# Binder edits against a putative pre-16S rRNA nuclease

The target is a putative pre-16S rRNA nuclease from Peptoniphilus.

Target sequence: MNRFLGLDVGDKYIGVSISDTTCTIASNLVTIRRTSNDKAYEEIEGILNDYNIGTVVVGVPINMDGSDTVMSKRIRKFARKLTPKFGVEVIFQDERFTSIEAERTLIQSNVRRENRKKYIDQLAASIILQTYIDRMNNDND

Starting binder sequence: DRVERLLRRVERLAGDEASVFSFEPREDGRGPFYRVTARFPDRTEIYRLSRSKALRVLRRLITLFGFLEGSGIRDVNAAAIPQFVAELAQSQ

A model of the two together, with the target as the first chain:
């Protein structure tokens, strides 16, 4: 039974989420500070090994017309190295139609200021992963 | 029933906050559905959801409440949870 990992890759921070062993529910795990790419990859490797992760879901903030942004191109470049480095599958989750903004608003309205940044990154990673899980496991209407 | 299993898990995670929403199986001339209620301090909103939509909303609630518990977040605005339910019920 493999867990899935979710990543919200930002310029300074990477929000990390993880699924349960049945790949049904996503939850927050940790926030990685990107002091360098090598350090970020090392921290991700530790998590992949600690939880025996085979699949990493990475959010991509693409344009509404489906084209890549500058940021989504950087994210793809970073994330594509995970497969040759660590032998994991990388899946890109489109962020355009997620509930990320609504959930961020809830946290910003209800969390003490000094903690918001840490929790917002982890929440985004959880939403990214849960969105992928929902698509993978959704019942037909 | 999978909806019932997820609802029980949501209720466990939510504690007292579970009182501000409900998911009730119903049936009418158009067939079975879930009546989903969001209880705001000043009003109640009611939504008709398919089984698959109700499951998606419940999974999002589990993620939210698990996040709040794991983060130690306790003082949630009284409208925040019902607003979250209402927004999920109206989303695709």
């Amino acid at each position: 039974m493999n867990r899935f990992l979710g990543l919200d890759v930002g310029d300074k921070y990477i929000g990390v989420s993880i699924s349960d062993t049945t790949c049904t529910i996503a939850s927050n795990l940790v926030t990685i500070r990107r002091t360098s790419n090598d350090k970020a990859y090392e921290e991700i490797e530790g998590i992949l090994n600690d939880y025996n992760i085979g699949t990493v879901v990475v959010g991509v903030p693409i344009n509404m017309d489906g084209s890549d942004t500058v940021m989504s191109k950087r994210i793809r470049k970073f994330a594509r190295k995970l497969t040759p480095k660590f032998g994991v599958e990388v899946i890109f989750q489109d962020e355009r139609f997620t509930s990320i903004e609504a959930e961020r608003t809830l946290i910003q309205s209800n969390v003490r200021r000094e903690n918001r940044k840490k929790y917002i990154d982890q929440l985004a990673a959880s939403i990214i992963l849960q969105t992928y899980i929902d698509r993978m496991n959704n019942d037909n209407d | 029933d999978r909806v019932e299993r997820l609802l029980r898990r949501v209720e466990r995670l939510a504690g007292d906050e579970a009182s501000v929403f409900s998911f009730e199986p119903r049936e009418d001339g158009r067939g079975p559905f879930y009546r989903v209620t969001a209880r705001f301090p000043d009003r109640t909103e009611i939504y008709r959801l398919s089984r698959s939509k109700a499951l998606r909303v419940l999974r999002r609630l589990i993620t939210l409440f698990g996040f709040l518990e794991g983060s130690g977040i306790r003082d949630v605005n009284a409208a925040a949870i019902p607003q979250f339910v209402a927004e999920l019920a109206q989303s695709q």

All structures and outcomes here come from computed predictions, with no affinity measured.

## Design 1

With the binder edits Leu55Ile, Ile73Val and Phe84Leu, the design is a poorer predicted binder than the starting sequence. All three exchange one hydrophobic side chain for another. Neither sequence is placed reliably on the target, so contacts cannot explain the difference. The starting sequence remains the working design.

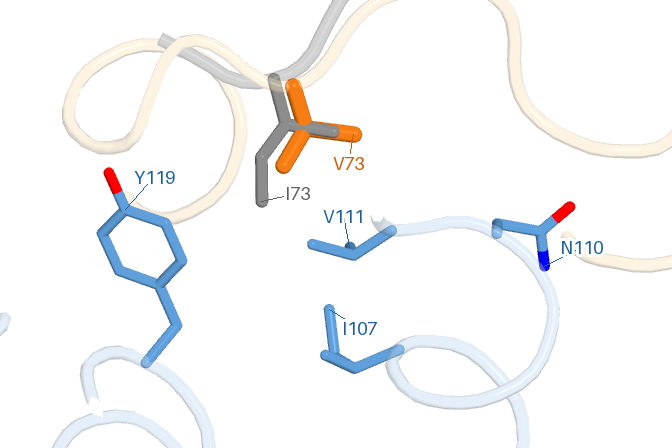
Ile73Val near target Ile107, Asn110, Val111 and Tyr119, with the old side chain gray, the new one orange and target residues blue. In every panel, a dashed line is a polar contact in that particular model; the text follows the consensus of the predictions, so the two can differ.

## Design 2

Glu11Arg, Gly70Ser and Phe84Met together make binding more likely, by the model. A defined complex now appears, in which binder Ser70 hydrogen-bonds to target Asn28 and Met84, in the binder's helix 4, rests against target Leu106. Arg11, in helix 1, has no consistent partner. The new hydroxyl and the flexible methionine may both help, but no edit is tested separately. All three enter the working design.

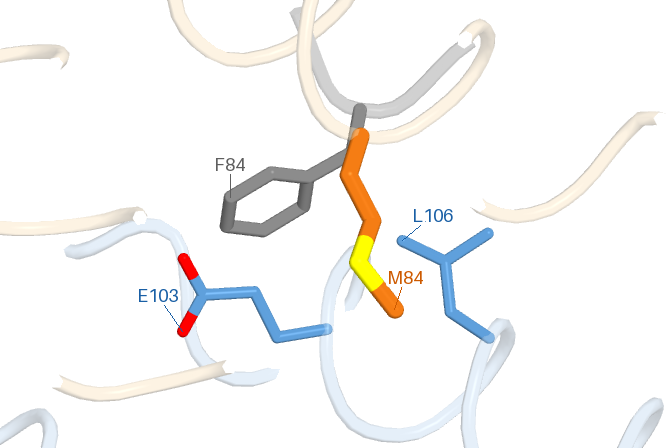
Phe84Met beside target Glu103 and Leu106.

## Design 3

Arg60Glu is predicted to destabilize the complex severely. In the working design, this arginine in the binder's helix 3 forms a salt bridge with target Asp134, hydrogen-bonds to Ser99 and Thr131, and lies against Gln130. With glutamate, the model finds no dependable binding position, probably because a negative charge now faces the aspartate. Arg60 stays.

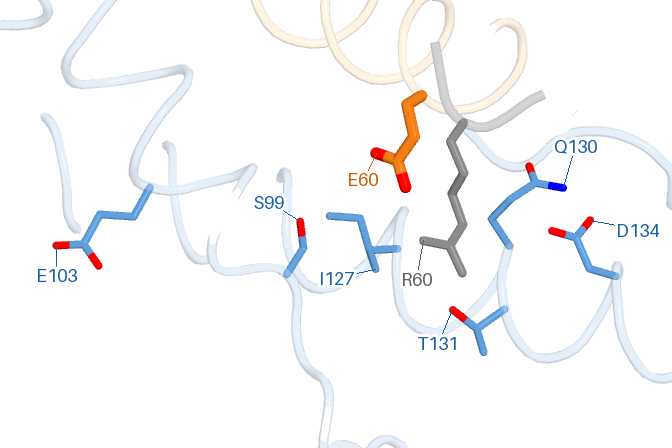
Arg60Glu with target Ser99, Glu103, Ile127, Gln130, Thr131 and Asp134.

## Design 4

Leu88Lys gives a much better predicted binder. The leucine, in helix 4, only grazes target Ser99 and Glu103, whereas the lysine forms a salt bridge with target Glu101. A positive charge appears to suit this acidic patch better than a hydrocarbon does.

The binder also shifts. Its Arg60 reaches Glu101 too, its Leu64 meets target Ile127, and its Arg2 switches from target Asp139 to Asp141. The salt bridge from binder Arg59 to Asp139 and the hydrogen bond from Ser70 to target Asn28 are lost. The gain may therefore reflect the whole rearrangement. Lys88 joins the working design.

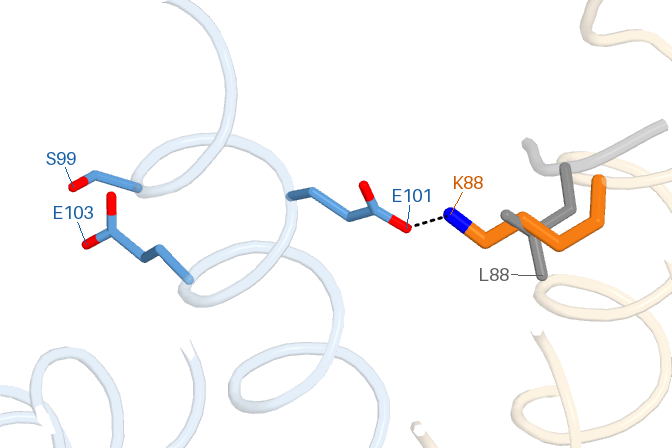
Leu88Lys near target Ser99, Glu101 and Glu103.

## Design 5

Combining Arg9Lys, Leu64Asp and Ile73Val makes the design far less likely to bind, by the model, and its placement becomes uncertain. Beforehand, binder Leu64 in helix 3 sits against target Leu123 and Ile127, loop residue Ile73 against target Val111 and Tyr119, and Arg9 just brushes target Ile25. Putting aspartate on a hydrophobic surface is a plausible cause, although the other edits may contribute. None is kept.

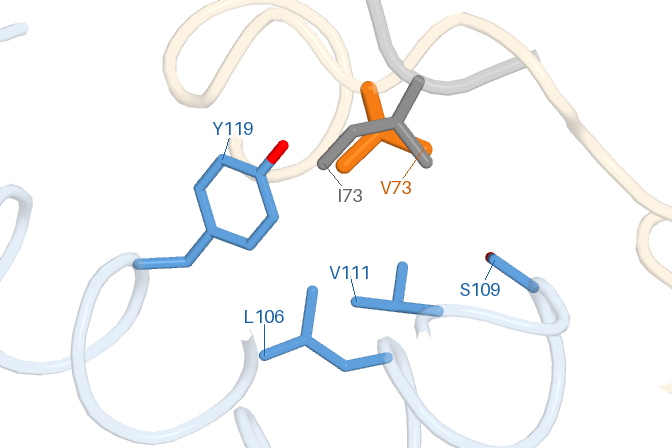
Ile73Val among target Leu106, Ser109, Val111 and Tyr119.

## Design 6

Val20Ala and Ser71Ala leave predicted binding about the same. Binder position 20, in helix 2, has no lasting contact in either form. Ala71, in helix 3, touches target Tyr119 as the serine does, suggesting that this contact needs no hydroxyl. The working design is unchanged.

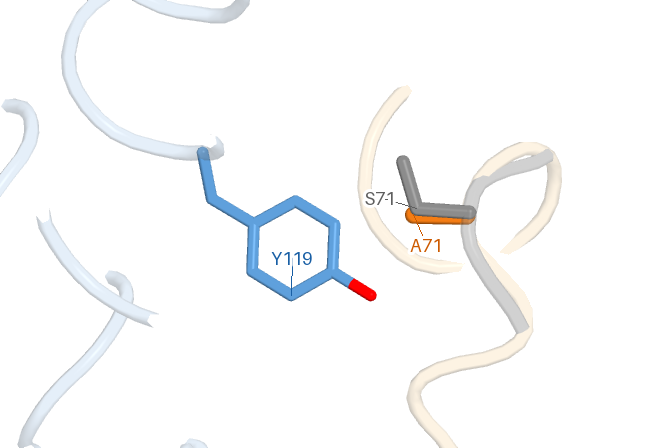
Ser71Ala next to target Tyr119.

## Design 7

The single edit Arg56Tyr yields a much poorer predicted binder. Arg56, in helix 3, lies against target Asp134, and with tyrosine the binder has no well-defined position. A bulky, neutral ring may suit this acidic neighborhood less well than a flexible, positive side chain. The edit is dropped.

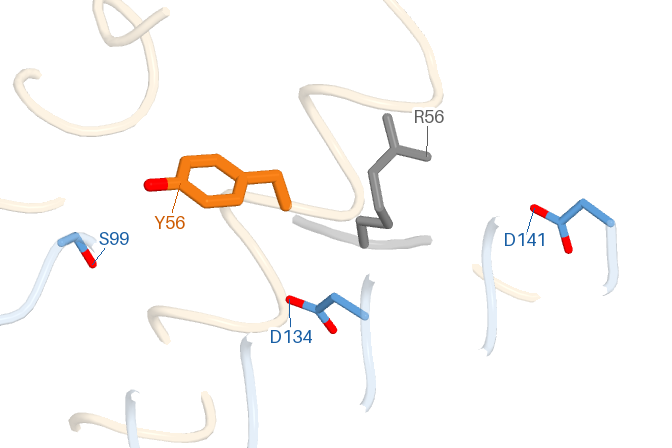
Arg56Tyr with target Ser99, Asp134 and Asp141.

## Design 8

Arg60Lys with Glu87Asp is predicted to destabilize the complex. Lys60 keeps the salt bridge to target Asp134 but lacks the arginine's bridge to Glu101 and hydrogen bond to Thr131. In helix 4, Asp87 trades the glutamate's hydrogen bond to target Gln108 for a salt bridge with Arg104.

Elsewhere, binder Ser70, Ile73 and Asn77 gain contacts with target Asn28, Ser109 and Gln108, respectively, while binder Leu64 leaves Leu123 and Met84 leaves Gln108. The reduced network at position 60 may outweigh the gains, but this pairing cannot establish that. Neither edit is kept.

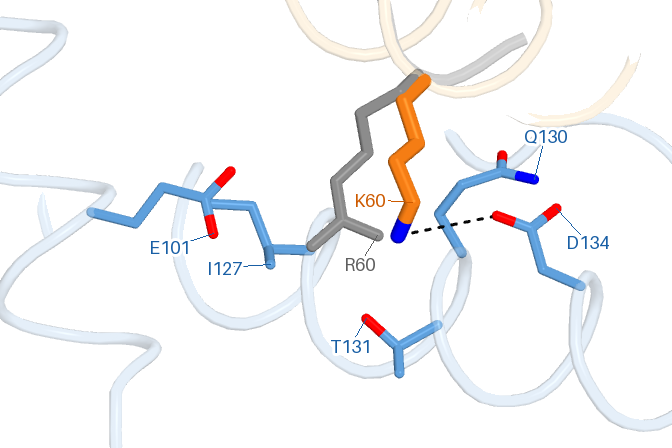
Arg60Lys with target Glu101, Ile127, Gln130, Thr131 and Asp134.

## Design 9

Glu69Asp has essentially no effect on predicted binding. This helix 3 position keeps its charge and engages the target with neither side chain. The salt bridge between binder Arg2 and target Asp141 disappears at no evident cost. The working design retains Glu69.

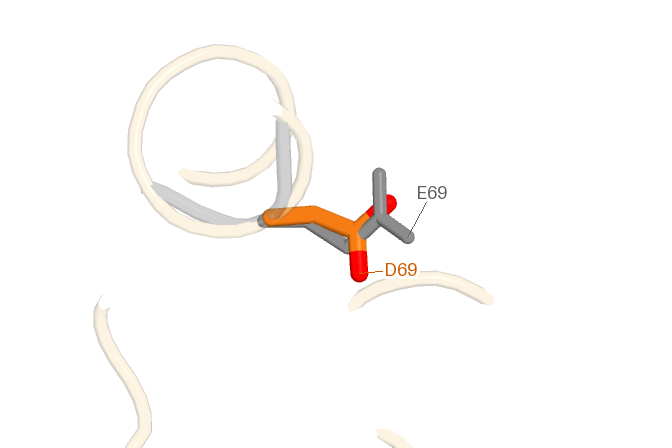
Glu69Asp, with no target residue close enough to draw.

## Design 10

By the model, a binder carrying Arg2Met, Leu55Arg and Arg59Val is far less likely to bind. In the working design, all three positions contact target Asp141: Arg2 and Arg59 through salt bridges, and Leu55 through packing. Arg2 also hydrogen-bonds to the backbone of target Asn140, while Arg59 bridges to Asp134 and lies along Thr24 and Ile25.

The variant cannot be placed with confidence. Removing arginines from this acidic region probably hurts, and the new Arg55 does not rescue the design, but the individual effects are unresolved. The edits are discarded.

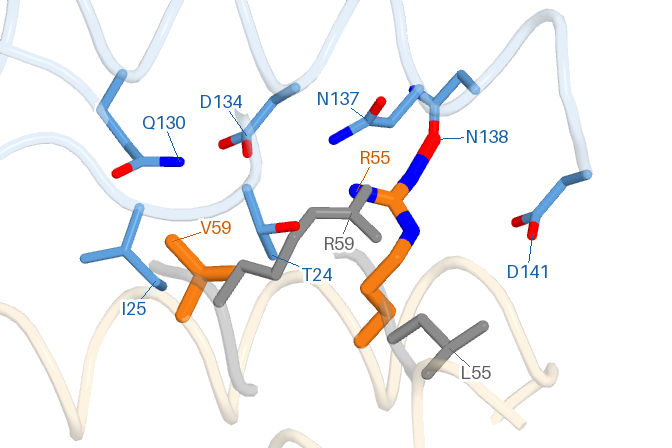
Arg59Val and Leu55Arg near target Thr24, Ile25, Gln130, Asp134, Asn137, Asn138 and Asp141.

## Design 11

Arg60Asp and Leu64Pro are predicted to destabilize the complex greatly, leaving no reliable arrangement. Aspartate would put a negative charge where binder Arg60 pairs with target Glu101 and Asp134. Proline removes the leucine that covers target Leu123 and Ile127, and may also distort helix 3. Either could account for the loss, and both are rejected.

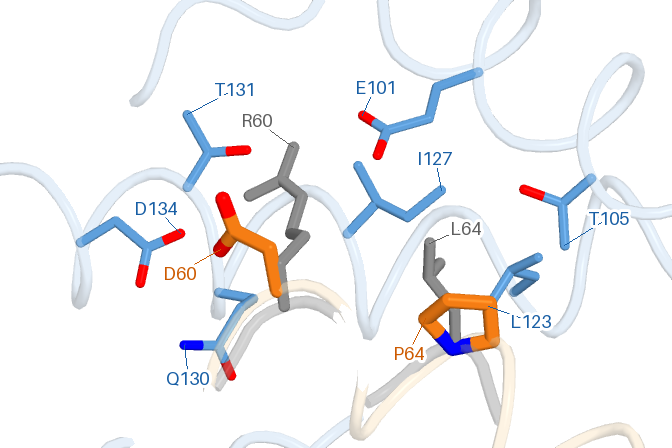
Arg60Asp and Leu64Pro, laid onto the earlier design's pose, with target Glu101, Thr105, Leu123, Ile127, Gln130, Thr131 and Asp134.

## Design 12

With Arg56Asp and Phe67Ile, the design is a far poorer predicted binder and has no settled position. Binder Phe67, in helix 3, spans target Asn28, Tyr119, Gln122 and Leu123, a surface that the smaller, branched isoleucine may fail to cover. Asp56 would also place a like charge beside target Asp134, where the arginine rests. The two effects cannot be separated, and the working design stands.

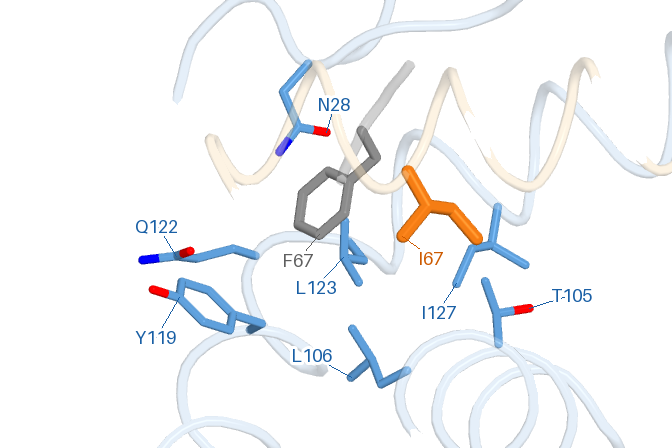
Phe67Ile among target Asn28, Thr105, Leu106, Tyr119, Gln122, Leu123 and Ile127.

## Design 13

Arg60Lys on its own makes binding far less likely, by the model, and the binder's placement is no longer trustworthy. Positive charge alone thus seems insufficient: arginine's broad guanidinium group can engage target Glu101, Thr131 and Asp134 together, which lysine does not achieve in Design 8. Why that design, which also carries Asp87, suffers less is unclear. Arg60 is retained.

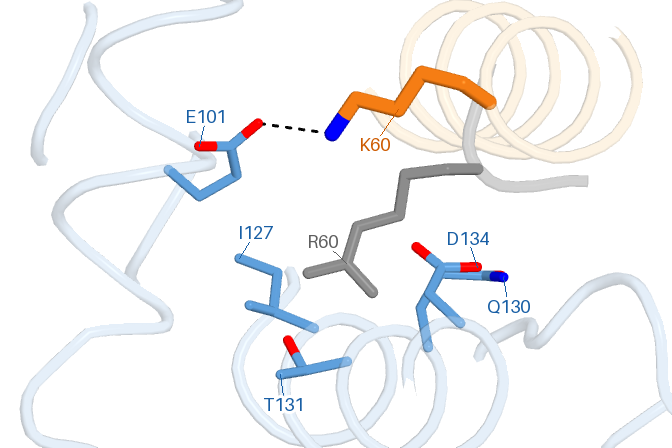
Arg60Lys alone, with target Glu101, Ile127, Gln130, Thr131 and Asp134.

## Design 14

Glu87Leu is predicted to destabilize the complex substantially. The glutamate hydrogen-bonds to target Gln108, while the leucine finds no regular partner. Binder Arg2, Leu64 and Met84 also lose their contacts with target Asp141, Ile127 and Gln108, respectively. The cost may come from this wider loosening more than from the single hydrogen bond. The edit is not kept.

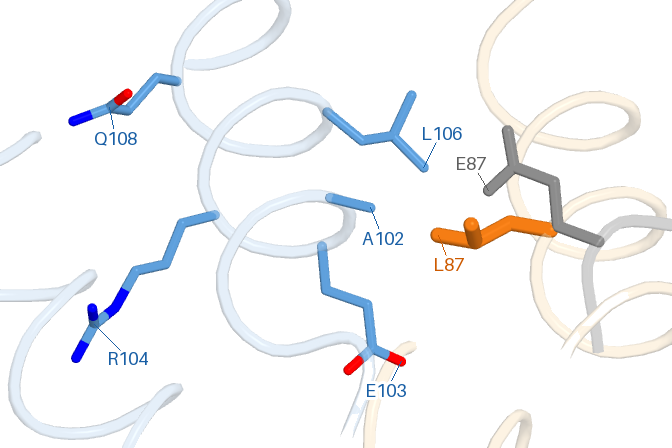
Glu87Leu near target Ala102, Glu103, Arg104, Leu106 and Gln108.

## Design 15

A much poorer predicted binder results from Arg9Asn. Arg9, in helix 1, makes only marginal contact with target Ile25 and the asparagine has no steady partner, so local contacts do not explain the size of the loss. Farther away, binder Leu64 separates from target Leu123 and Ile127, and binder Ser52 from Asp141. Binder Phe67 and Ser70 gain contacts with target Leu106 and Asn28. An indirect effect on how helix 3 sits is possible. Arg9 stays.

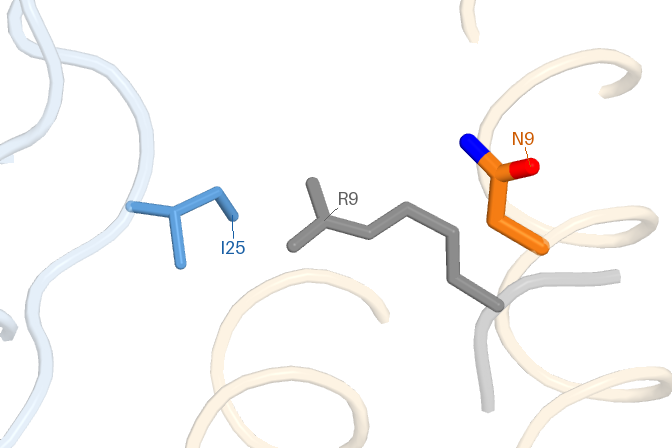
Arg9Asn beside target Ile25.

## Design 16

Arg74Thr and Pro82Val are together predicted to stabilize the complex. Neither binder position, one in a loop and the other in helix 4, holds a contact with the target before or after. However, binder Asp75 now meets target Asn110, Asn77 forms a backbone-to-backbone hydrogen bond with target Gln108, and Arg60 lies against target Gln130. Binder Met84 and Glu87 both release Gln108.

The edits may let the loop and helix settle differently, though neither can be credited alone. Both enter the working design.

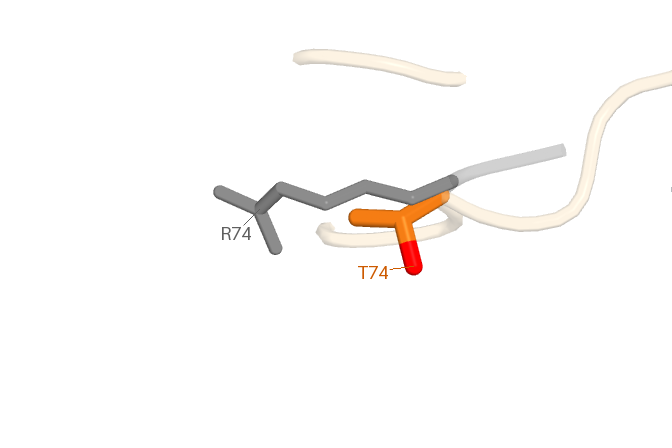
Arg74Thr, with no target residue within drawing range.

## Design 17

Predicted binding is about unchanged by Glu87Asp. In the current working design, binder Glu87 no longer bonds to target Gln108, and aspartate makes no persistent contact either. Shortening the side chain while keeping its charge appears harmless in this setting. The edit is not carried forward.

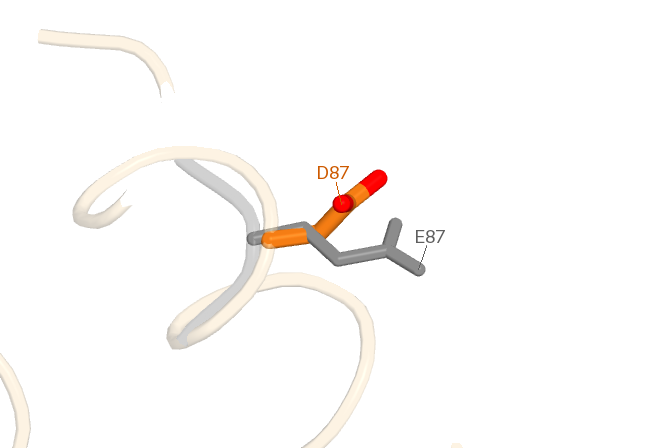
Glu87Asp, with no target residue near enough to show.

## Design 18

Glu4Arg leaves the design about as likely to bind, by the model. Neither residue at this helix 1 position has a stable target partner, which may be why reversing the charge matters so little. The working design keeps Glu4.

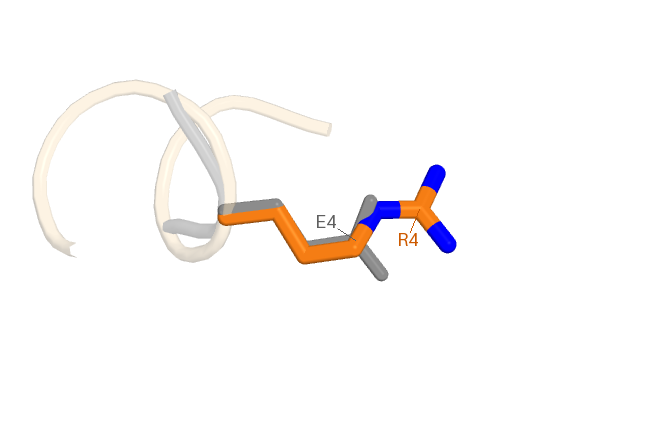
Glu4Arg, with no target residue close enough to appear.

## Final design and target preferences

Design 16 is the best overall, a far better predicted binder than the starting sequence, with a confidently modelled interface. It carries Glu11Arg, Gly70Ser, Arg74Thr, Pro82Val, Phe84Met and Leu88Lys.

Final sequence: DRVERLLRRVRRLAGDEASVFSFEPREDGRGPFYRVTARFPDRTEIYRLSRSKALRVLRRLITLFGFLESSGITDVNAAAIVQMVAEKAQSQ

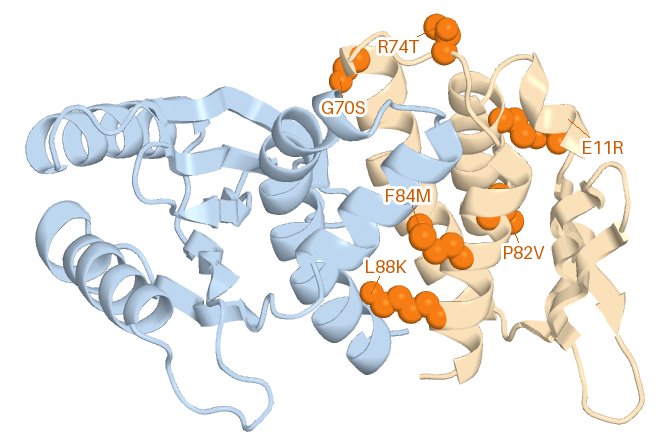
The final complex, with the target pale blue, the binder pale orange and side chains that differ from the start as orange spheres.

The predictions favor positive side chains facing the target's acidic residues. Binder position 60 specifically prefers arginine, which links target Glu101, Thr131 and Asp134. Lys88 also pairs with Glu101, Arg56 contacts target Asp134 and Asn138, and Arg2 and Arg59 pair with target Asp141. Single edits support the choices at 56, 60 and 88, whereas 2 and 59 are tested only in combination.

The modelled interface also favors hydrophobic residues along helix 3 and the following loop: Leu64 against target Leu123 and Ile127, aromatic Phe67 against Tyr119 and Leu123, and Ile73 against Val111 and Tyr119. Evidence for these comes from contacts and combined edits. Polar anchors complete the interface, with binder Thr63 bonding to target Gln130 and the Ala26 backbone, Asp75 to Asn110, and Asn77 to the Gln108 backbone.

The predictions argue against acidic residues or lysine at binder position 60, tyrosine at 56, leucine at 87 and asparagine at 9, and less directly against aspartate at 56 or 64 and proline at 64. They tolerate the edits tried at 4, 20, 69 and 71, but having little contact with the target does not guarantee that a position is free to change.